# Design review: a minibinder for an alphaproteobacterial plasmid stabilization protein

The target is a plasmid stabilization protein from Alphaproteobacteria.

Target sequence: MTTPLPVIITPNAADDLTASWTYLRDRNPRAADEWLAGIRDTILDLGTMPEAHPIAPESREFDLAVRRALYGKATRWRIYFAVIDGAVRVLHVRHGRRSDWQP

Starting binder sequence: MKSFEERLKDFDALAKAATEKGGGAILNLIFLAFLEILAQYNPTDEQLEAVEKVVRRYFGDKPELVSEFFRVKAEVERKRRQ

A model of the two together, with the target as the first chain:
């Protein structure tokens, strides 16, 4: 039986989450509530077999194995994380607006 | 950097909504992230009291989070003396 790794949210990721929630709440409070519950479950699940998630293309920029999990409608929400010192650290939460924008 | 008031206001709004809809462990993690940088804001006693009220309101039954807040508060107060 494998104990999940602890999950830690960095300040940048916390800012991403609160900004995204606020944006969604202002447009549709019910959707924001659902989004929060779903992304919470996705983030908390990262502690279980974090290596099952693919290494993100952006990982080369960081000298670190940054992985990416997807959430939501059309999997537009991207959760970037790394395993550091025996814990999953969530680094950023991003919305994929367009495939032609990569920054 | 987001201001202290912006982060606390955003967190309180999020925590209130999540608590009303069956709050989750993600609130714990977001709050710990806020605590990680709390000293950088050089908060006043009034601001620290405001954070303590948030702790009591949302995390009163979670001794680990209560302990972490008071550890950070002590660190902030020590830095003031320097």
């Amino acid at each position: 039986m494998t104990t999940p790794l602890p999950v830690i949210i960095t300040p940048n990721a916390a800012d991403d989450l609160t900004a995204s929630w606020t944006y969604l709440r202002d447009r549709n409070p019910r959707a924001a509530d659902e989004w929060l519950a779903g992304i919470r479950d996705t983030i908390l699940d990262l502690g279980t077999m974090p290596e099952a998630h693919p290494i993100a293309p952006e990982s080369r920029e960081f000298d670190l194995a940054v992985r990416r999990a997807l959430y939501g409608k059309a999997t537009r929400w991207r959760i970037y994380f790394a395993v550091i010192d025996g814990a999953v650290r969530v680094l950023h939460v991003r919305h994929g607006r367009r495939s032609d924008w990569q920054p | 950097m987001k201001s202290f008031e912006e982060r606390l206001k955003d967190f309180d709004a999020l925590a209130k909504a999540a608590t009303e809809k069956g709050g989750g462990a993600i609130l714990n993690l977001i709050f710990l992230a806020f605590l990680e940088i709390l000293a950088q804001y050089n908060p006043t006693d009034e601001q620290l009291e405001a954070v303590e009220k948030v702790v009591r309101r949302y995390f009163g039954d979670k001794p680990e989070l209560v302990s972490e807040f008071f550890r950070v508060k002590a660190e902030v107060e020590r830095k003031r003396r320097q």

All structures and binding effects here are computed estimates that await experimental confirmation.

## 1. D10E + L14E

Both edits fall in the binder's first helix, where Asp10 grazes target Thr18 and Leu14 rests against target Trp21 and Leu36. The D10E + L14E change is predicted to hurt binding severely. No reliable bound arrangement emerges. Placing a charge against a hydrophobic patch is the likely cost, though the edits are not tested separately.

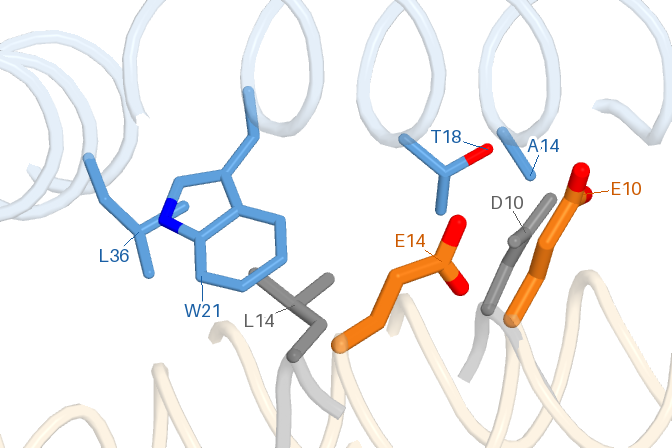
D10E + L14E laid onto the earlier pose, with old side chains gray, new ones orange and target Ala14, Thr18, Trp21 and Leu36 blue. Dashes in these pictures mark polar contacts in a single prediction; the text follows the consensus of the predictions, so the two can differ.

## 2. I26V

Ile26, in the binder's second helix, contacts target Ile9, Leu36 and Arg40. Under the I26V variant, interaction with the target is expected to be strongly disfavoured. The candidate cannot be placed with confidence. Valine is only one carbon smaller, which suggests that this site needs isoleucine's full reach.

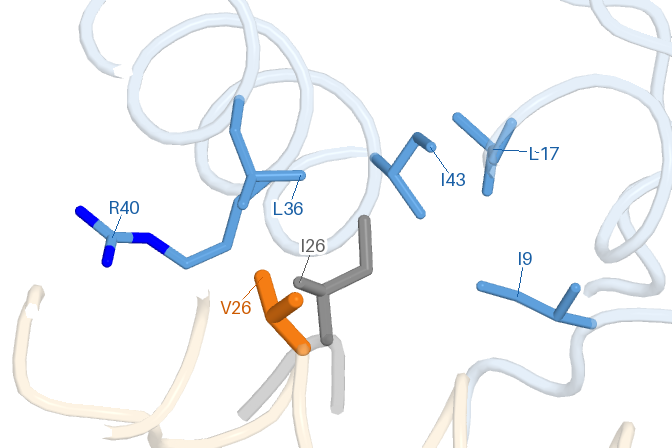
I26V laid onto the earlier pose, among target Ile9, Leu17, Leu36, Arg40 and Ile43.

## 3. I37R

Further along the second helix, binder Ile37 lies against target Pro11. Carrying I37R, the modelled complex appears more stable than the running best. Arginine keeps the proline contact and adds a salt bridge to target Asp15, while binder Ala33 gains contact with target Ile9. Its long stem probably preserves packing as its charged tip reaches the acid. I37R is carried forward.

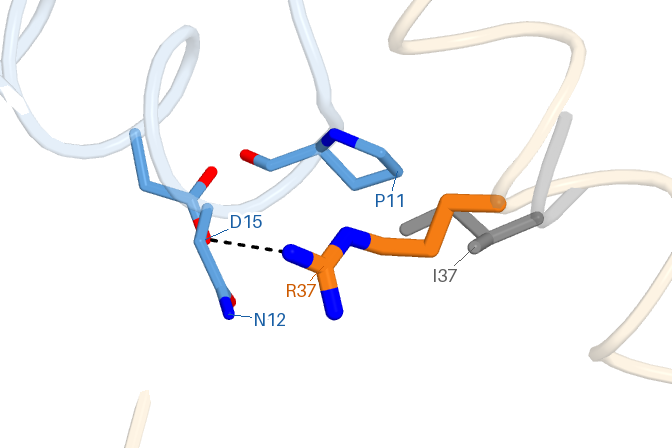
I37R beside target Pro11, Asn12 and Asp15.

## 4. L29Y

Binder Leu29, in the second helix, meets Ile9 on a target strand. Carrying L29Y, the binder is predicted to be greatly impaired in binding relative to the running best. Tyrosine reaches target Val7, Ile9 and Leu44, but binder Ala33 loses its hold on target Ile9. The bulky ring may gain its contacts by unseating the helix.

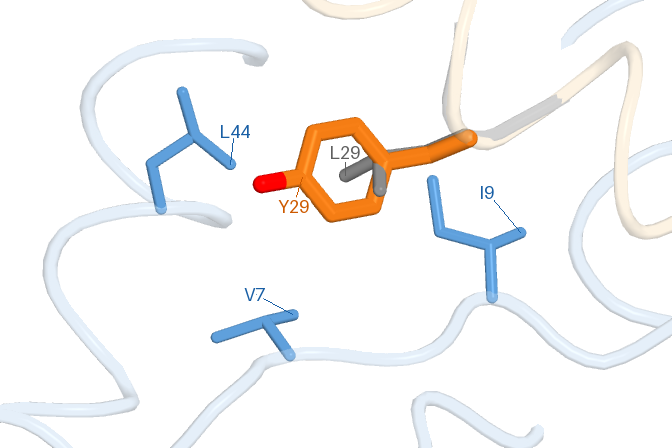
L29Y with target Val7, Ile9 and Leu44.

## 5. A33I

One helical turn on, binder Ala33 also sits against target Ile9. The A33I change sharply hurts predicted binding. The model finds no dependable placement, plausibly because a branched side chain needs more room than the gap between helix and target allows.

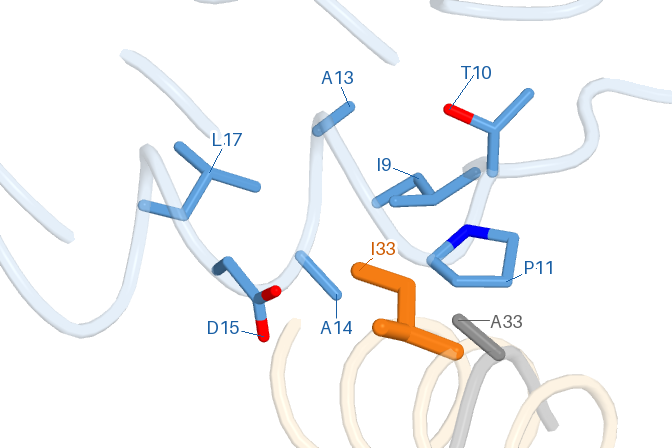
A33I laid onto the earlier pose, near target Ile9, Thr10, Pro11 and Ala14.

## 6. A18G

Ala18, in the binder's first helix, only brushes target Leu36. Under the A18G variant, interaction is expected to be essentially unaffected. Glycine remains at the fringe of that leucine, and binder Leu14 picks up target Thr18. The alanine methyl seems to contribute little, and the edit is not kept.

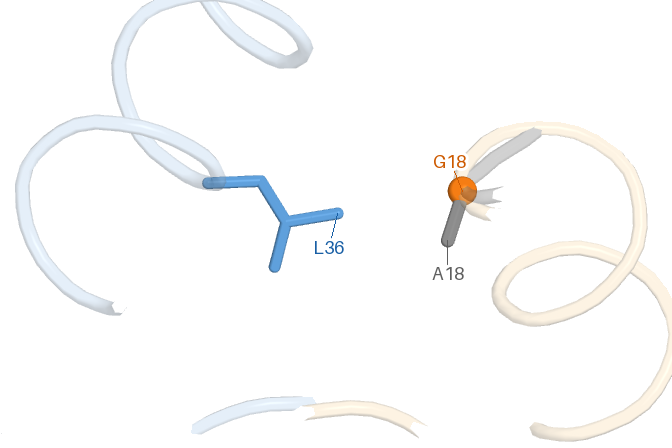
A18G next to target Leu36.

## 7. A33L

This candidate replaces binder Ala33, the neighbour of target Ile9, with leucine. Carrying A33L, the computed complex appears far less stable than the running best. Its bound geometry is uncertain. Leucine branches further from the backbone than isoleucine yet also fares badly, pointing to size as the problem.

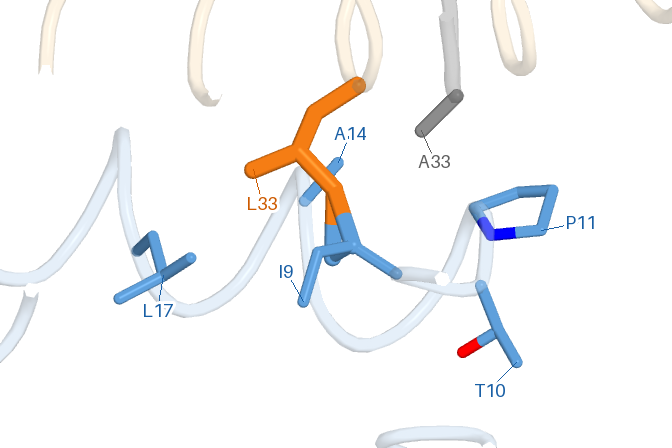
A33L with target Ile9, Thr10, Pro11, Ala14 and Leu17.

## 8. L14F + I26P

Binder Leu14 contacts target Trp21 and Leu36, while binder Ile26 nestles among target Ile9, Leu36, Arg40 and Ile43. Carrying L14F + I26P, the binder is heavily impaired in predicted binding against the running best. No trustworthy complex results. Proline may distort the second helix and phenylalanine may crowd its site, but their effects cannot be separated.

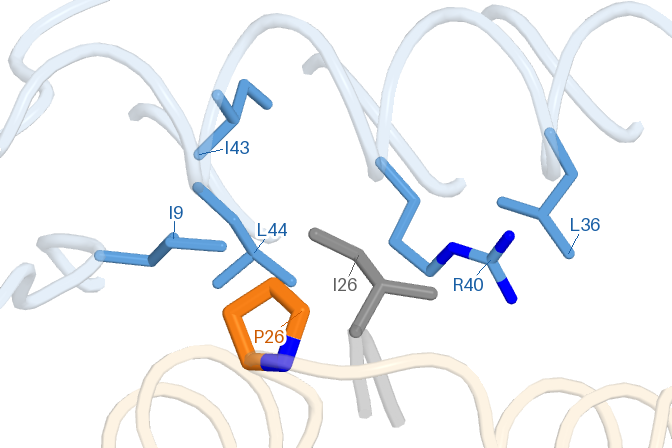
I26P laid onto the earlier pose, with target Ile9, Leu36, Arg40, Ile43 and Leu44.

## 9. I26R + A33E

Binder Ile26 occupies that same largely hydrophobic site and shares target Ile9 with binder Ala33. The I26R + A33E change is computed to hurt binding badly. The binder's position is left unresolved. Either edit could be responsible, since each puts a long, charged side chain where a smaller nonpolar one fits.

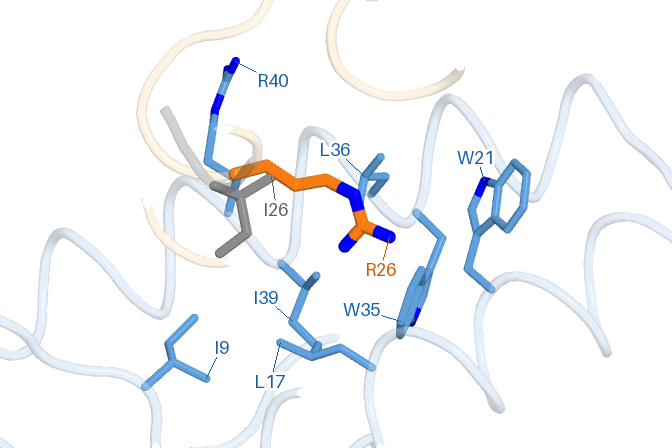
I26R laid onto the earlier pose, near target Ile9, Leu17, Trp21, Leu36 and Arg40.

## 10. A17L

Ala17, in the binder's first helix, lies against target Trp21. Under the A17L variant, interaction is predicted to be strongly disfavoured. Leucine still touches the tryptophan and also reaches target Asp33, so the contacts do not explain the loss. Possibly alanine lets the helices sit closer together.

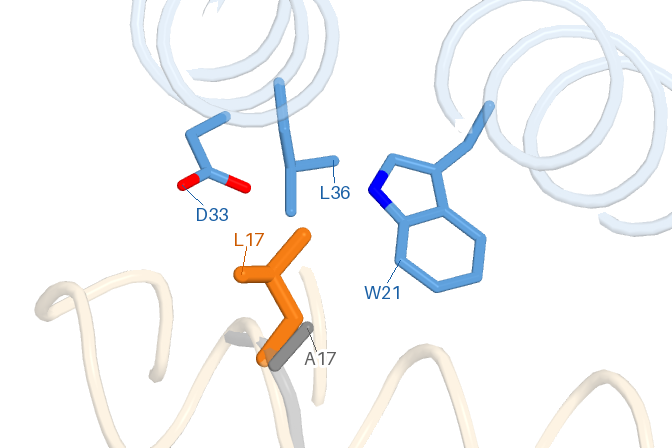
A17L with target Trp21, Asp33 and Leu36.

## 11. D10E + K21T

In the first helix, binder Asp10 contacts target Thr18, and binder Lys21 forms a salt bridge with target Asp33. Carrying D10E + K21T, the modelled complex appears about as stable as the running best. The glutamate skims target Thr18 and Thr22, and the threonine touches target Asp33 without the bridge. Both positions seem tolerant, which points to L14E as the main liability in candidate 1. Neither edit is kept.

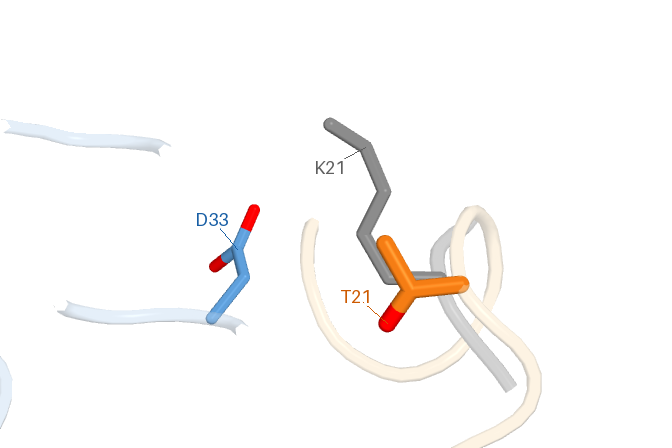
K21T beside target Asp33.

## 12. A25D + A33G

In the second helix, binder Ala25 makes glancing contact with target Leu44, and binder Ala33 rests on target Ile9. Carrying A25D + A33G, the binder is predicted to be greatly improved in binding over the running best.

The aspartate lies against target Arg40 and forms a salt bridge with it, while the glycine lightly meets target Ile9, Thr10, Pro11 and Ala14. Binder Ile30 gains target Ala14 and binder Asp10 gains target Thr22, although binder Lys21 loses its packing against target Asp33. Charge pairing and a closer helix approach may both contribute, but neither is isolated. Both edits are carried forward.

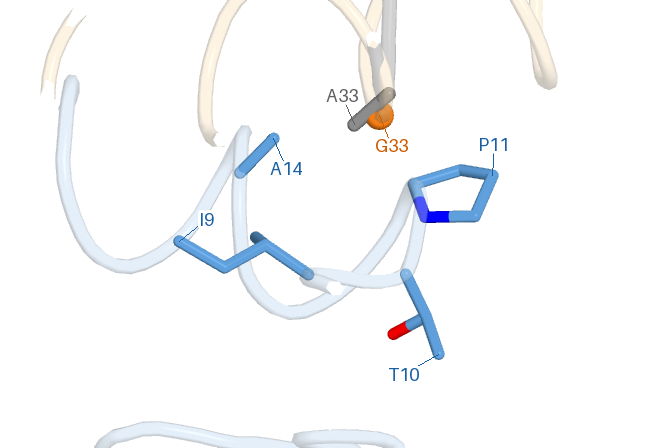
A33G facing target Ile9, Thr10, Pro11 and Ala14.

## 13. G23Y

Gly23, in the loop between the binder's first two helices, has no consistent target contact. The G23Y change is predicted to help binding. Tyrosine lies across Leu36, Ala37 and Arg40 on a target helix, and binder Lys21 regains its packing with target Asp33. Covering this surface apparently outweighs a lost salt bridge between binder Arg7 and target Asp15. G23Y joins the running best.

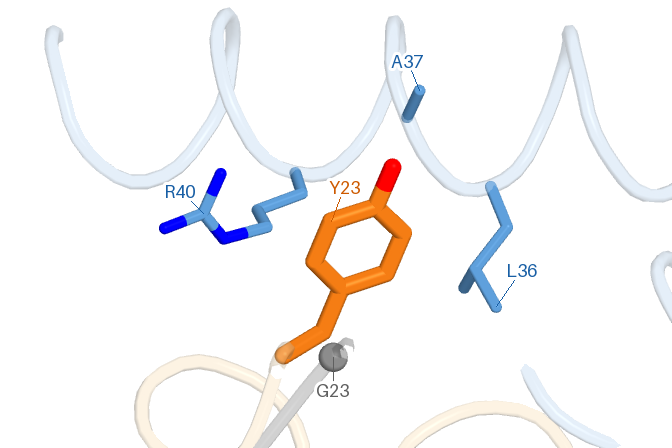
G23Y with target Leu36, Ala37 and Arg40.

## 14. G33L

Binder Gly33 sits just within reach of target Ile9, Thr10, Pro11 and Ala14. Under the G33L variant, modelled interaction is heavily disfavoured. Leucine presses on the first three, while binder Glu36 loses contact with target Pro11. In keeping with the other large replacements here, bulk probably props the helix away from the target.

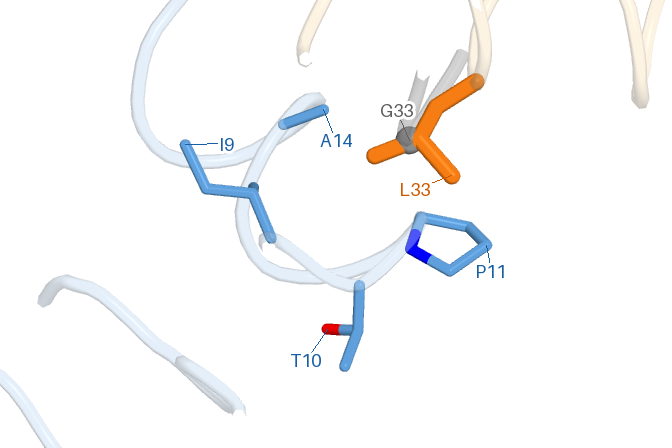
G33L facing target Ile9, Thr10, Pro11 and Ala14.

## 15. F34Y

Phe34, in the binder's second helix, has only marginal contact with target Ala14. Carrying F34Y, the predicted complex appears roughly as stable as the running best. Tyrosine stays equally peripheral, so its hydroxyl probably adds little. Binder Arg7 recovers its bridge to target Asp15 and binder Ile26 its contact with target Ile9, without evident benefit. The edit is not kept.

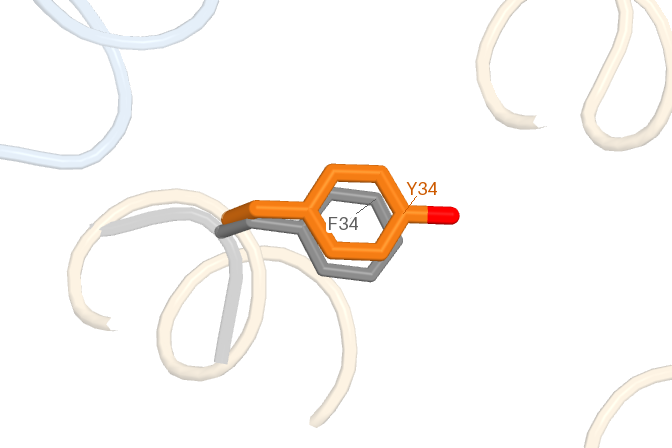
F34Y, with no target residue near enough to be drawn.

## 16. D12E + A18L

In the first helix, binder Asp12 has no regular target partner, and binder Ala18 grazes target Leu36. The D12E + A18L change is about neutral for computed binding. The glutamate remains uninvolved, and the new leucine engages target Leu36 as binder Leu14 releases it. One contact seems simply to replace another, and the running best stands.

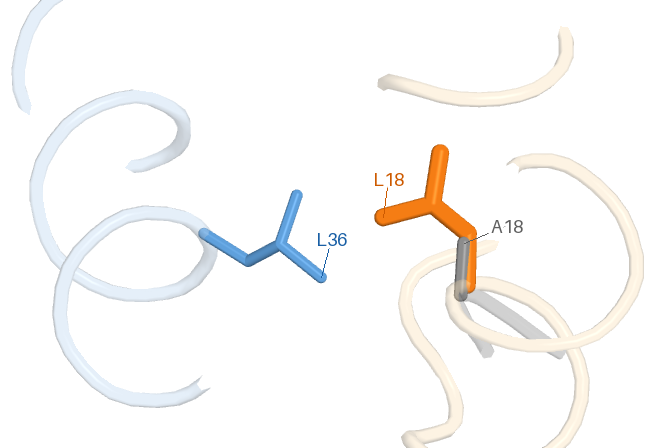
A18L next to target Leu36.

## 17. D10Y + L14N

Binder Asp10 contacts target Thr22, and binder Leu14 sits among target Thr18, Trp21 and Leu36. Carrying D10Y + L14N, the binder is expected to be severely impaired in binding relative to the running best.

Tyrosine only brushes target Thr18. Asparagine keeps target Trp21 and hydrogen-bonds to the target's Thr22, Arg25 and Thr18 backbone. Binder Ala13, Tyr23 and Asp25 lose packing against target Trp21, Arg40 and Leu44 respectively, though binder Asp25 gains packing against target Arg40 and binder Arg7 bridges to target Asp15. The polar bonds probably cannot repay the lost hydrophobic burial, but D10Y may share the blame.

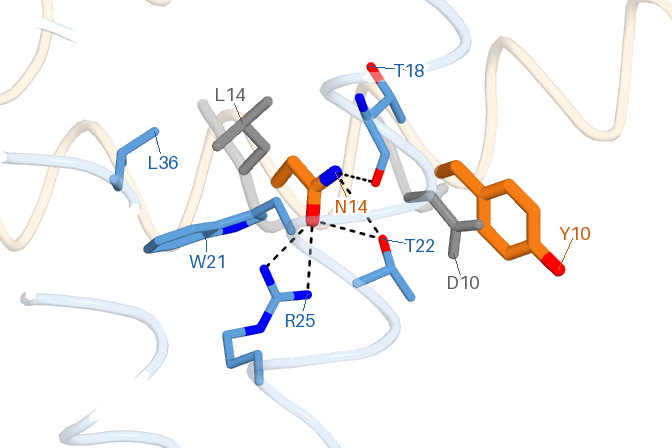
D10Y + L14N with target Thr18, Trp21, Thr22, Arg25 and Leu36.

## The final design and what the target wants

The best design is candidate 13, which carries G23Y + A25D + A33G + I37R. It is predicted to bind far better than the start, with a confidently modelled interface.

Final binder sequence: MKSFEERLKDFDALAKAATEKGYGDILNLIFLGFLERLAQYNPTDEQLEAVEKVVRRYFGDKPELVSEFFRVKAEVERKRRQ

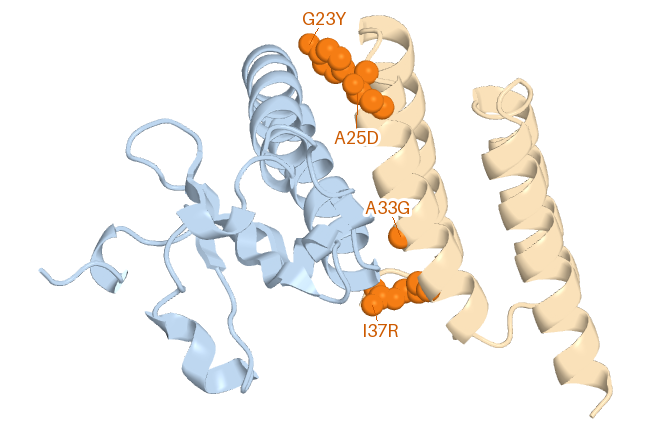
The final complex, with the target pale blue, the binder pale orange and side chains that differ from the start as orange spheres.

The predictions favour a closely fitted aliphatic core: binder Leu14 against target Trp21 and Leu36, binder Ile26 against target Arg40 and Ile43, binder Leu29 on target Val7 and Ile9, and binder Ile30 on target Ala14 and Leu17. They favour small residues where the chains approach closely, with alanine at binder positions 13 and 17 and glycine at 33, although positions 13 and 30 are never varied.

Around that core, they favour tyrosine at binder position 23 and complementary charges: binder Asp25, Glu36 and Arg37 pair with target Arg40, Arg89 and Asp15 respectively, with only I37R tested alone. Binder positions 10, 12, 18, 21 and 34 accept some substitutions without predicted gain.

The predictions argue against bulk at binder positions 17 and 33, tyrosine at 29, shortening Ile26 and, on evidence from paired edits, polar residues at 14 or proline or arginine at 26.